# Editing a minibinder against bacterial ATP phosphoribosyltransferase

The target is bacterial ATP phosphoribosyltransferase.

Target sequence: MGEMPAAKQQLIDKLLTRIQGVIQARESKYIMMHAPTERLDEVIALLPGAERPTILPLAGDQQRVAMHMVSSETLFWETMEKLKALGASSILVLPIEKMME

Starting binder: MNPFELFEKLRGMSTDELEAYVDTLPNSEANKEEGKRMIREAAARGEKEIAMPYAGGRFAVVRLPN

This is the structural model for those sequences.
Amino acid sequence: MGEMPAAKQQLIDKLLTRIQGVIQARESKYIMMHAPTERLDEVIALLPGAERPTILPLAGDQQRVAMHMVSSETLFWETMEKLKALGASSILVLPIEKMME
Amino acid sequence: MNPFELFEKLRGMSTDELEAYVDTLPNSEANKEEGKRMIREAAARGEKEIAMPYAGGRFAVVRLPN
């Protein structure tokens, strides 16, 4: 009772749409990381479609900064590896609920 | 504090603490008041949301699941 084929098909369609959206990486993401101060320009050059990141100093640590940014797409695995190779760490990618002015 | 630690700390904050966190951000006072309003509205829905800053003095709203 209540489990109709149309309702099951609608659920499947919703899941496929969500999977395609993730695969296409069309959603904006909020990206946070620590980046080495001396290589900051190189780290920024790797970031896809991002507006200029917010750079925050770390108390008691002059070798790294905190970077926060919005990007029009998620970080691909290859980009993650390149960032780590430059010394970036603690890379967190968050979905955005909405954006406001 | 690294990003994972910050995220967990924010998840543990009360509504008042999340609003206080917004006050520490480098945004305009108008943007900060708007961000605090968003936090209060989310709390009224039983959700936690925080405004994270980005370029141009703007906010991206992120959900902090329990």
């Amino acid at each position: 009772m209540g489990e109709m084929p149309a309702a099951k098909q609608q659920l499947i369609d919703k899941l496929l749409t969500r999977i395609q959206g993730v695969i296409q990486a069309r959603e904006s993401k909020y990206i946070m990381m620590h980046a080495p101060t001396e290589r900051l320009d190189e780290v920024i050059a790797l970031l896809p479609g991002a507006e200029r990141p917010t750079i925050l100093p770390l108390a008691g640590d002059q070798q790294r900064v905190a970077m926060h940014m919005v990007s029009s797409e998620t970080l691909f695995w290859e980009t993650m590896e390149k960032l780590k190779a430059l010394g970036a760490s603690s890379i967190l990618v968050l979905p955005i609920e909405k954006m406001m002015e | 504090m690294n990003p994972f630690e910050l995220f967990e700390k924010l998840r543990g904050m009360s509504t008042d603490e999340l609003e206080a966190y917004v006050d520490t951000l480098p945004n305009s006072e108008a943007n900060k008041e708007e961000g605090k309003r968003m936090i209060r509205e989310a709390a009224a829905r039983g959700e936690k949301e925080i405004a994270m800053p980005y370029a141009g003095g703007r906010f991206a709203v992120v959900r902090l699941p329990n």

All structures and outcomes here come from computational prediction and scoring of the interface, and none has been confirmed by experiment.

## Step 1: Gly35Ala and Glu49Leu

Binder Gly35, in helix 3, grazes target Met100, while binder Glu49, in strand 1, sits near the like charge of target Glu97. Together the edits bring a large predicted gain, and both enter the running best.

Leu49 packs against target Glu97 and Ala35 still makes little contact. The pose shifts, with binder Phe4 replacing Pro3 against target Met33 and His34. Relief of charge repulsion is a plausible cause, though alanine may also steady the helix, and neither edit is tested alone.

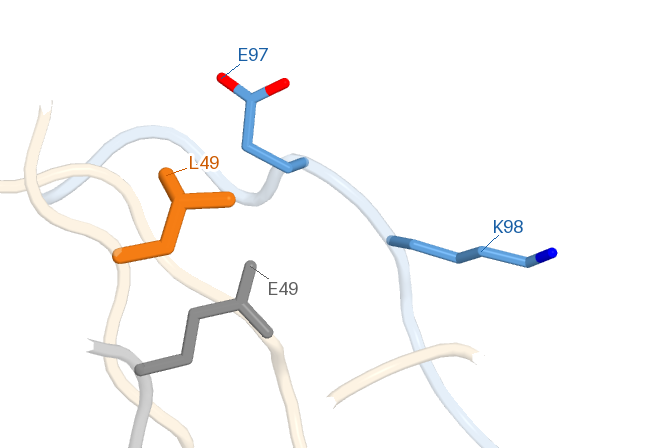
Glu49Leu beside target Glu97 and Lys98, with the old side chain gray, the new one orange and target residues blue. Throughout, dashed lines are the polar contacts of just the one model drawn; a bond that most other predictions lack is treated as absent in the text.

## Step 2: Phe59Tyr

In strand 2, binder Phe59 rests on target Met100 and pairs with its backbone. Predicted affinity rises, so the edit is kept.

Tyrosine preserves both contacts. Binder Asn27 and Ala35 now also pack against that methionine, and binder Asn31 hydrogen bonds to target Lys98, suggesting an indirect benefit.

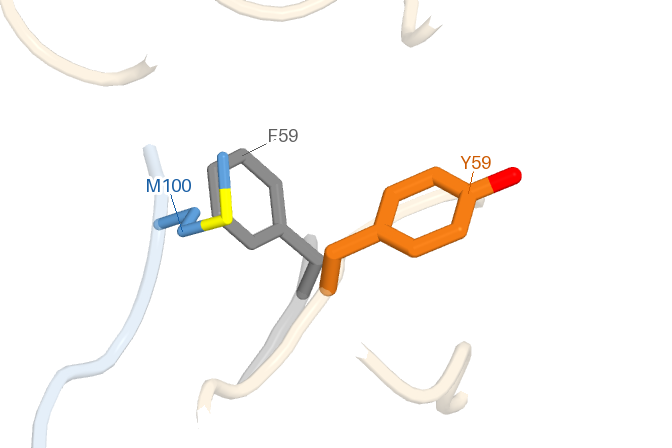
Phe59Tyr next to target Met100.

## Step 3: Arg58Tyr and Ala60Lys

Both binder positions lie in strand 2, where Arg58 brushes target Met100 and Glu101, and Ala60 sits against target Ile96. The pair is far inferior by the score and is dropped.

The prediction cannot place this binder reliably. A long, charged lysine may not fit the alanine's space, but either edit could be responsible.

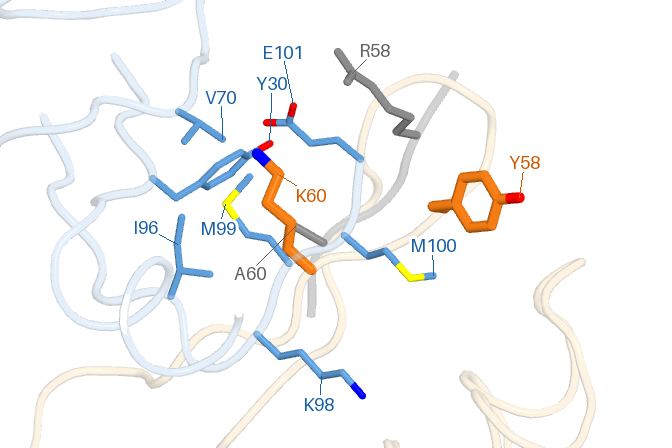
Arg58Tyr and Ala60Lys with target residues including Tyr30, Ile96, Met100 and Glu101.

## Step 4: Met52Ser

Binder Met52, in strand 1, lies across target Tyr30 and Met32. A large predicted loss follows, and methionine stays.

Serine touches and hydrogen bonds to target Tyr30 but no longer reaches Met32. The polar bond probably cannot repay the lost hydrophobic packing.

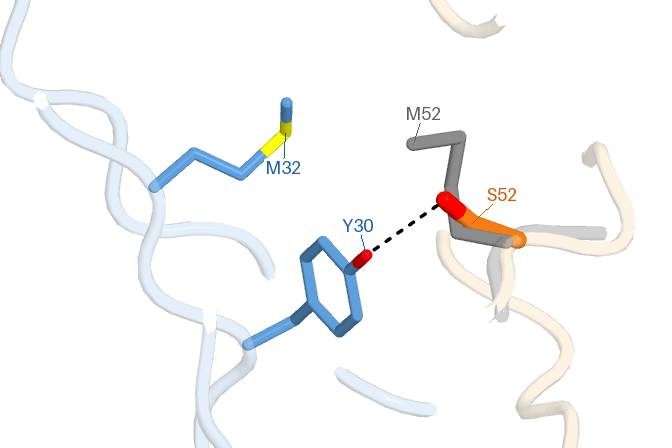
Met52Ser beside target Tyr30 and Met32.

## Step 5: Pro53Tyr

The backbone of binder Pro53, in strand 1, hydrogen bonds to target Tyr30. With tyrosine, predicted affinity falls, so proline remains.

The bond disappears, and the new ring only skims target Tyr30 and His68. Proline's rigidity may hold the backbone in position for that bond.

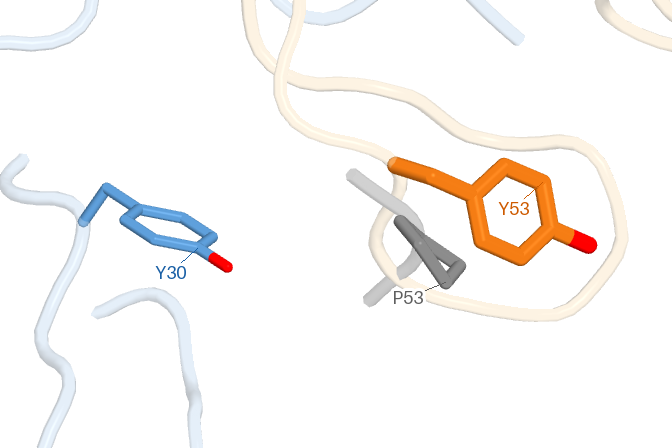
Pro53Tyr near target Tyr30.

## Step 6: Phe7Ala

From helix 1, binder Phe7 covers target Met32, Leu92 and Leu94. The edit is inferior by the score and is set aside.

Alanine keeps just a faint contact with target Leu92, likely leaving this hydrophobic patch underfilled.

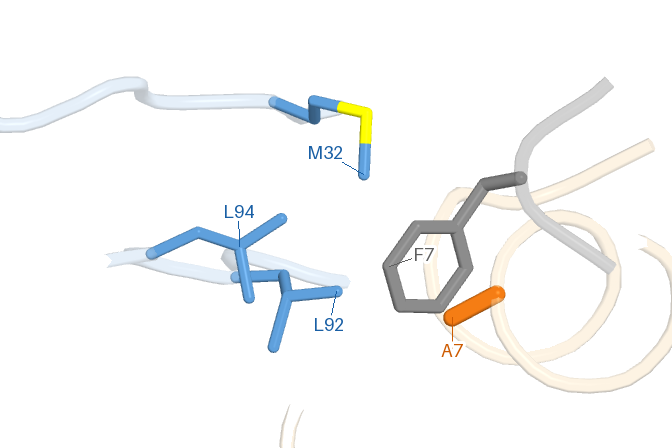
Phe7Ala facing target Met32, Leu92 and Leu94.

## Step 7: Arg63Pro

Binder Arg63, in strand 2, touches target Pro95, pairs with its backbone and forms a salt bridge with target Glu97. The result is a predicted loss, and arginine is retained.

Proline keeps only the packing. It has neither a backbone NH nor a charge, which probably explains the loss.

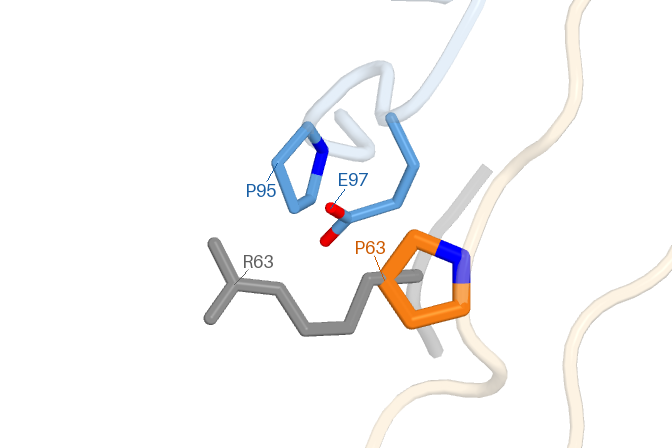
Arg63Pro alongside target Pro95 and Glu97.

## Step 8: Phe7Leu and Leu25Ile

Binder Phe7 spans target Met32, Leu92 and Leu94, while binder Leu25, in a loop, lightly touches target Met100. Predicted affinity falls sharply, and neither edit is kept.

Leu7 reaches only target Leu92, and Ile25 has no consistent contact. Reduced coverage would fit the alanine result, but the loop edit may contribute too.

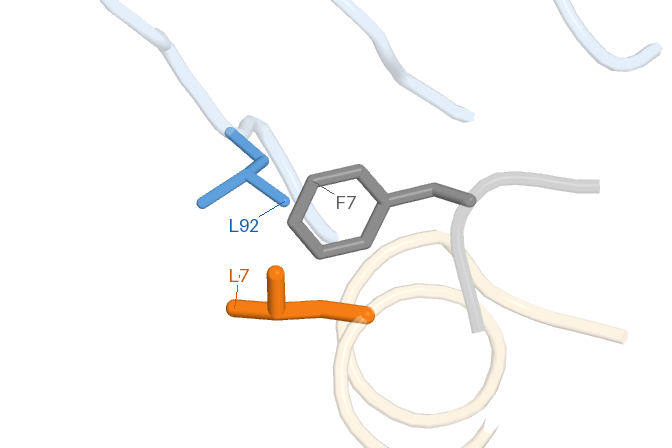
Phe7Leu near target Leu92, with the old binder overlaid on the new pose.

## Step 9: Leu49Met

Binder Leu49 leans on target Glu97 from strand 1. Methionine proves far inferior by the score, so leucine stays.

The same contact survives, although binder Pro3 and Phe4 leave target Ala66, and binder Asn27 leaves target Met100. Leucine's branched shape may seat the binder better, but the local contacts do not explain so large a drop.

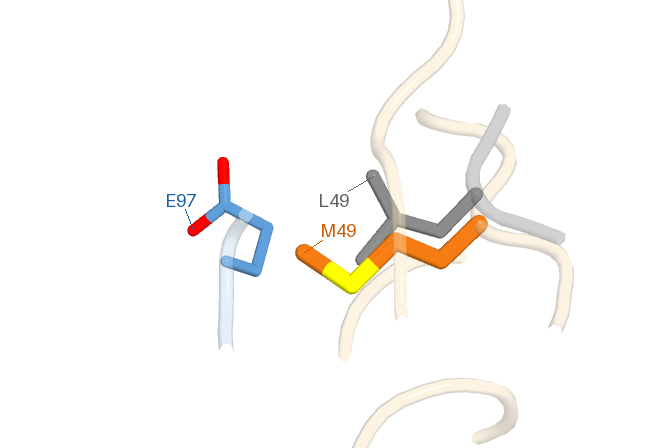
Leu49Met against target Glu97.

## Step 10: Ala51Glu

Binder Ala51, in strand 1, makes marginal contact with target Met100. Predicted affinity falls, and the running best is unchanged.

Glutamate's contact is equally marginal, and binder Asn27 stops packing on that methionine. An unpartnered charge may be costly here, though the cause is unclear.

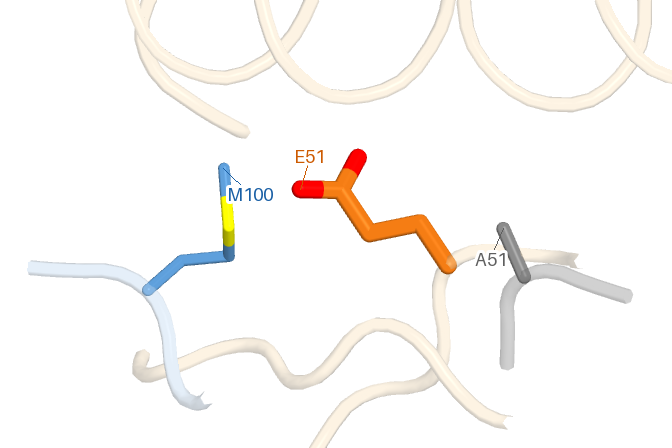
Ala51Glu near target Met100.

## Step 11: Tyr54Glu

In strand 1, binder Tyr54 rests against target Val70 and Met99. The edit is superior by the score and joins the running best.

Glutamate keeps both contacts and adds a hydrogen bond to target His68. Binder Arg58 and Ala60 also gain packing on target Met99. The side chain seems to supply enough nonpolar surface while its tip finds a polar partner.

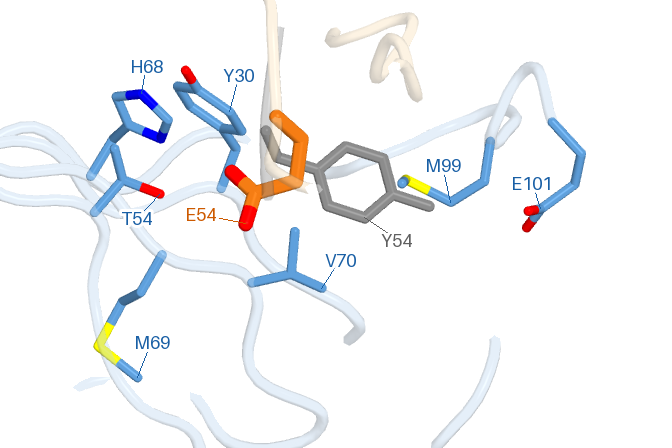
Tyr54Glu among target residues including His68, Val70 and Met99.

## Step 12: Glu34Asp

Binder Glu34, in helix 3, packs against target Lys98 and forms a salt bridge with it. The score is essentially level, and the edit is not adopted.

Aspartate maintains both interactions, so either acid appears long enough.

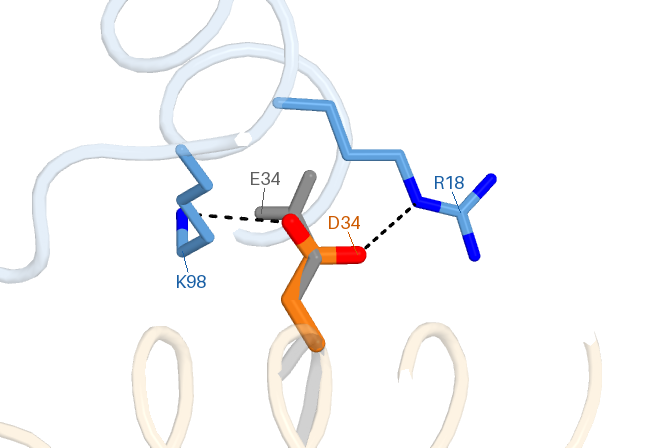
Glu34Asp with target Arg18 and Lys98, the old binder superimposed on the new pose.

## Step 13: Phe4Glu and Ala55Pro

Binder Phe4, in helix 1, nestles among target Met32, Met33, His34, Ala66 and Ser90. Binder Ala55, in strand 1, grazes target Thr54. The combination gives a predicted loss and is discarded.

Glu4 hydrogen bonds to target His34 and His68 but packs only on Ala66. Pro55 has no stable contact, and binder Pro53 loses its bond to target Tyr30. Lost aromatic packing and a disturbed strand could both matter.

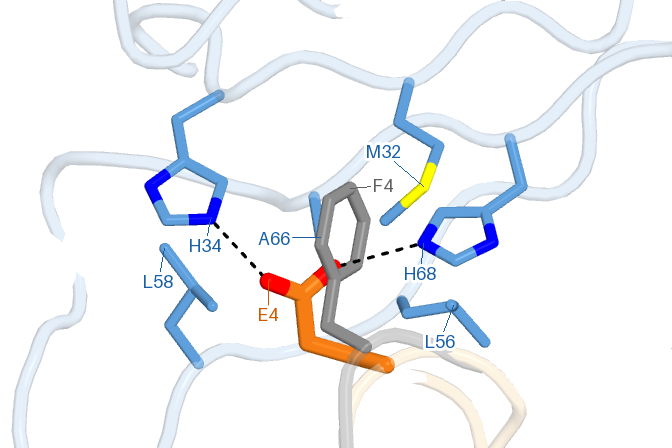
Phe4Glu near target Met32, His34, Ala66 and His68, with the old binder laid over the new pose.

## Step 14: Phe4Glu and Glu54Leu

Binder Phe4 occupies the patch around target Met32, while binder Glu54 bonds to target His68 and touches Val70 and Met99. The predicted loss is large, and both edits are dropped.

Glu4 makes only a hydrogen bond to target His34. Leu54 packs on target Tyr30, Val70 and Met99 but cannot bond to His68. Losing that bond may compound the cost of removing the ring.

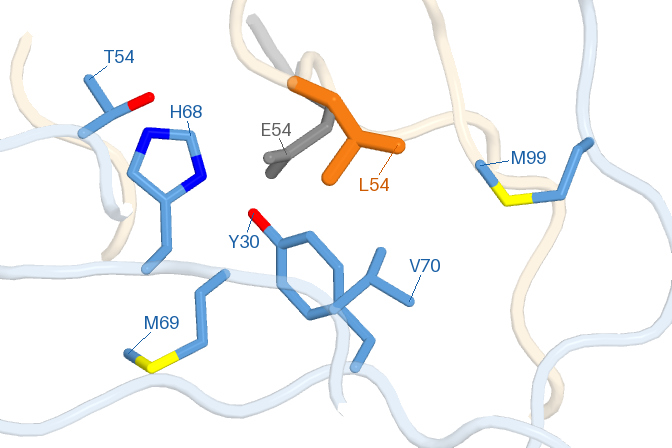
Glu54Leu with target residues including Tyr30, His68, Val70 and Met99.

## Step 15: Arg58Met

Binder Arg58, in strand 2, now lies against target Met99 and Glu101. Predicted affinity hardly moves, and arginine remains.

Methionine makes the same contacts, which suggests that the positive charge is dispensable.

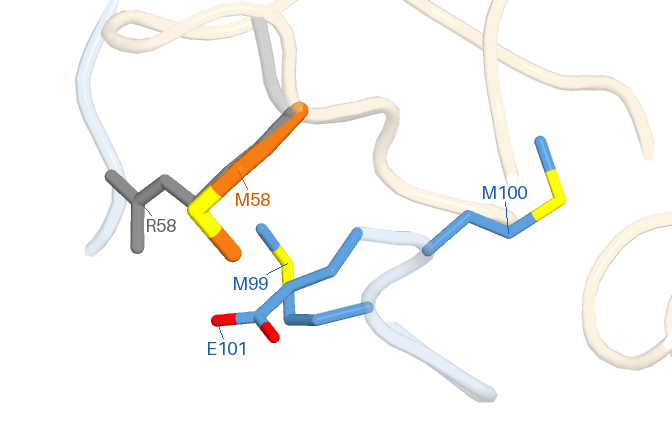
Arg58Met beside target Met99, Met100 and Glu101.

## Step 16: Phe4Glu and Glu34Asp

Binder Phe4 packs around target Met32 and His34, and binder Glu34 pairs with target Lys98. This variant is inferior by the score and is not carried forward.

Asp34 keeps the salt bridge, whereas Glu4 trades broad packing for a hydrogen bond to target His34. Since Glu34Asp alone is neutral, Phe4Glu is the likely cause.

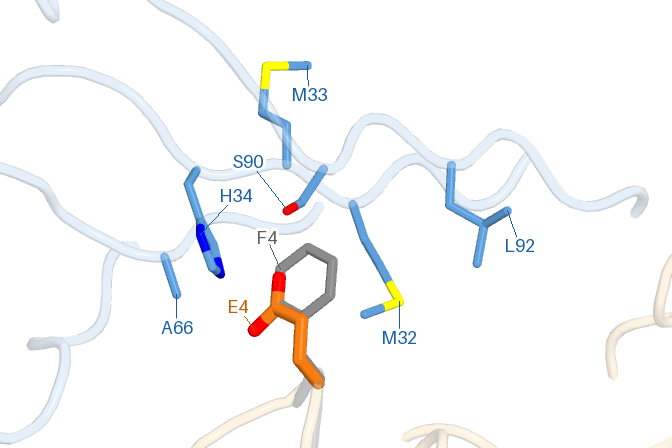
Phe4Glu amid target residues including Met32, His34, Ala66 and Ser90.

## Step 17: Asn31Glu

From helix 3, binder Asn31 packs on target Lys98 and Met100, and hydrogen bonds to that lysine and the backbone of target Glu101. There is no appreciable predicted change, so asparagine stays.

Glutamate replaces these contacts with a salt bridge to target Lys98, apparently an even exchange.

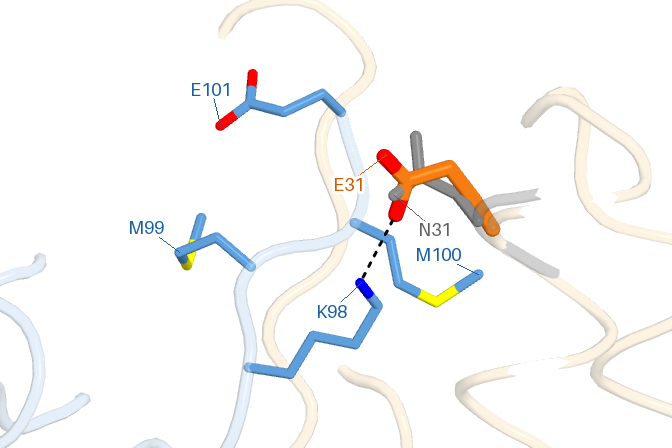
Asn31Glu beside target Lys98, Met99, Met100 and Glu101.

## The final design and what the target wants

The best design overall comes from step 11. It carries Gly35Ala, Glu49Leu, Tyr54Glu and Phe59Tyr, is far superior to the start by the score, and has a confidently predicted interface.

Final binder: MNPFELFEKLRGMSTDELEAYVDTLPNSEANKEEAKRMIREAAARGEKLIAMPEAGGRYAVVRLPN

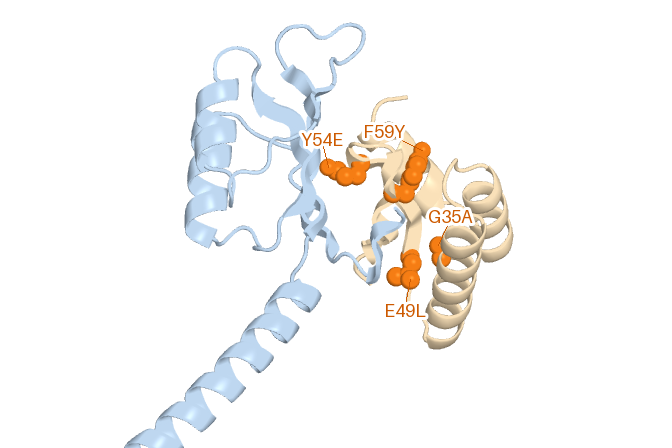
The final complex, with the target pale blue, the binder pale orange and side chains that differ from the start as orange spheres.

The predictions favor a binder strand that pairs with the target backbone between Pro95 and Met100, here through binder Tyr59, Val61 and Arg63. They also favor bulky hydrophobic side chains at binder Phe4, Phe7 and Met52, covering the surface around target Tyr30, Met32 and Leu92. In binder strand 1, they prefer leucine at 49, alanine at 51, proline at 53 and a glutamate at 54 that reaches target His68.

There is more freedom elsewhere in the binder: Asn or Glu at 31, either acid at 34, and Arg or Met at 58 score alike. The predictions argue against small or polar replacements for the hydrophobic anchors, methionine at 49, glutamate at 51 and proline at 63. On evidence from paired edits only, they also discourage an acid at 49 facing target Glu97, and combining binder Tyr58 with Lys60.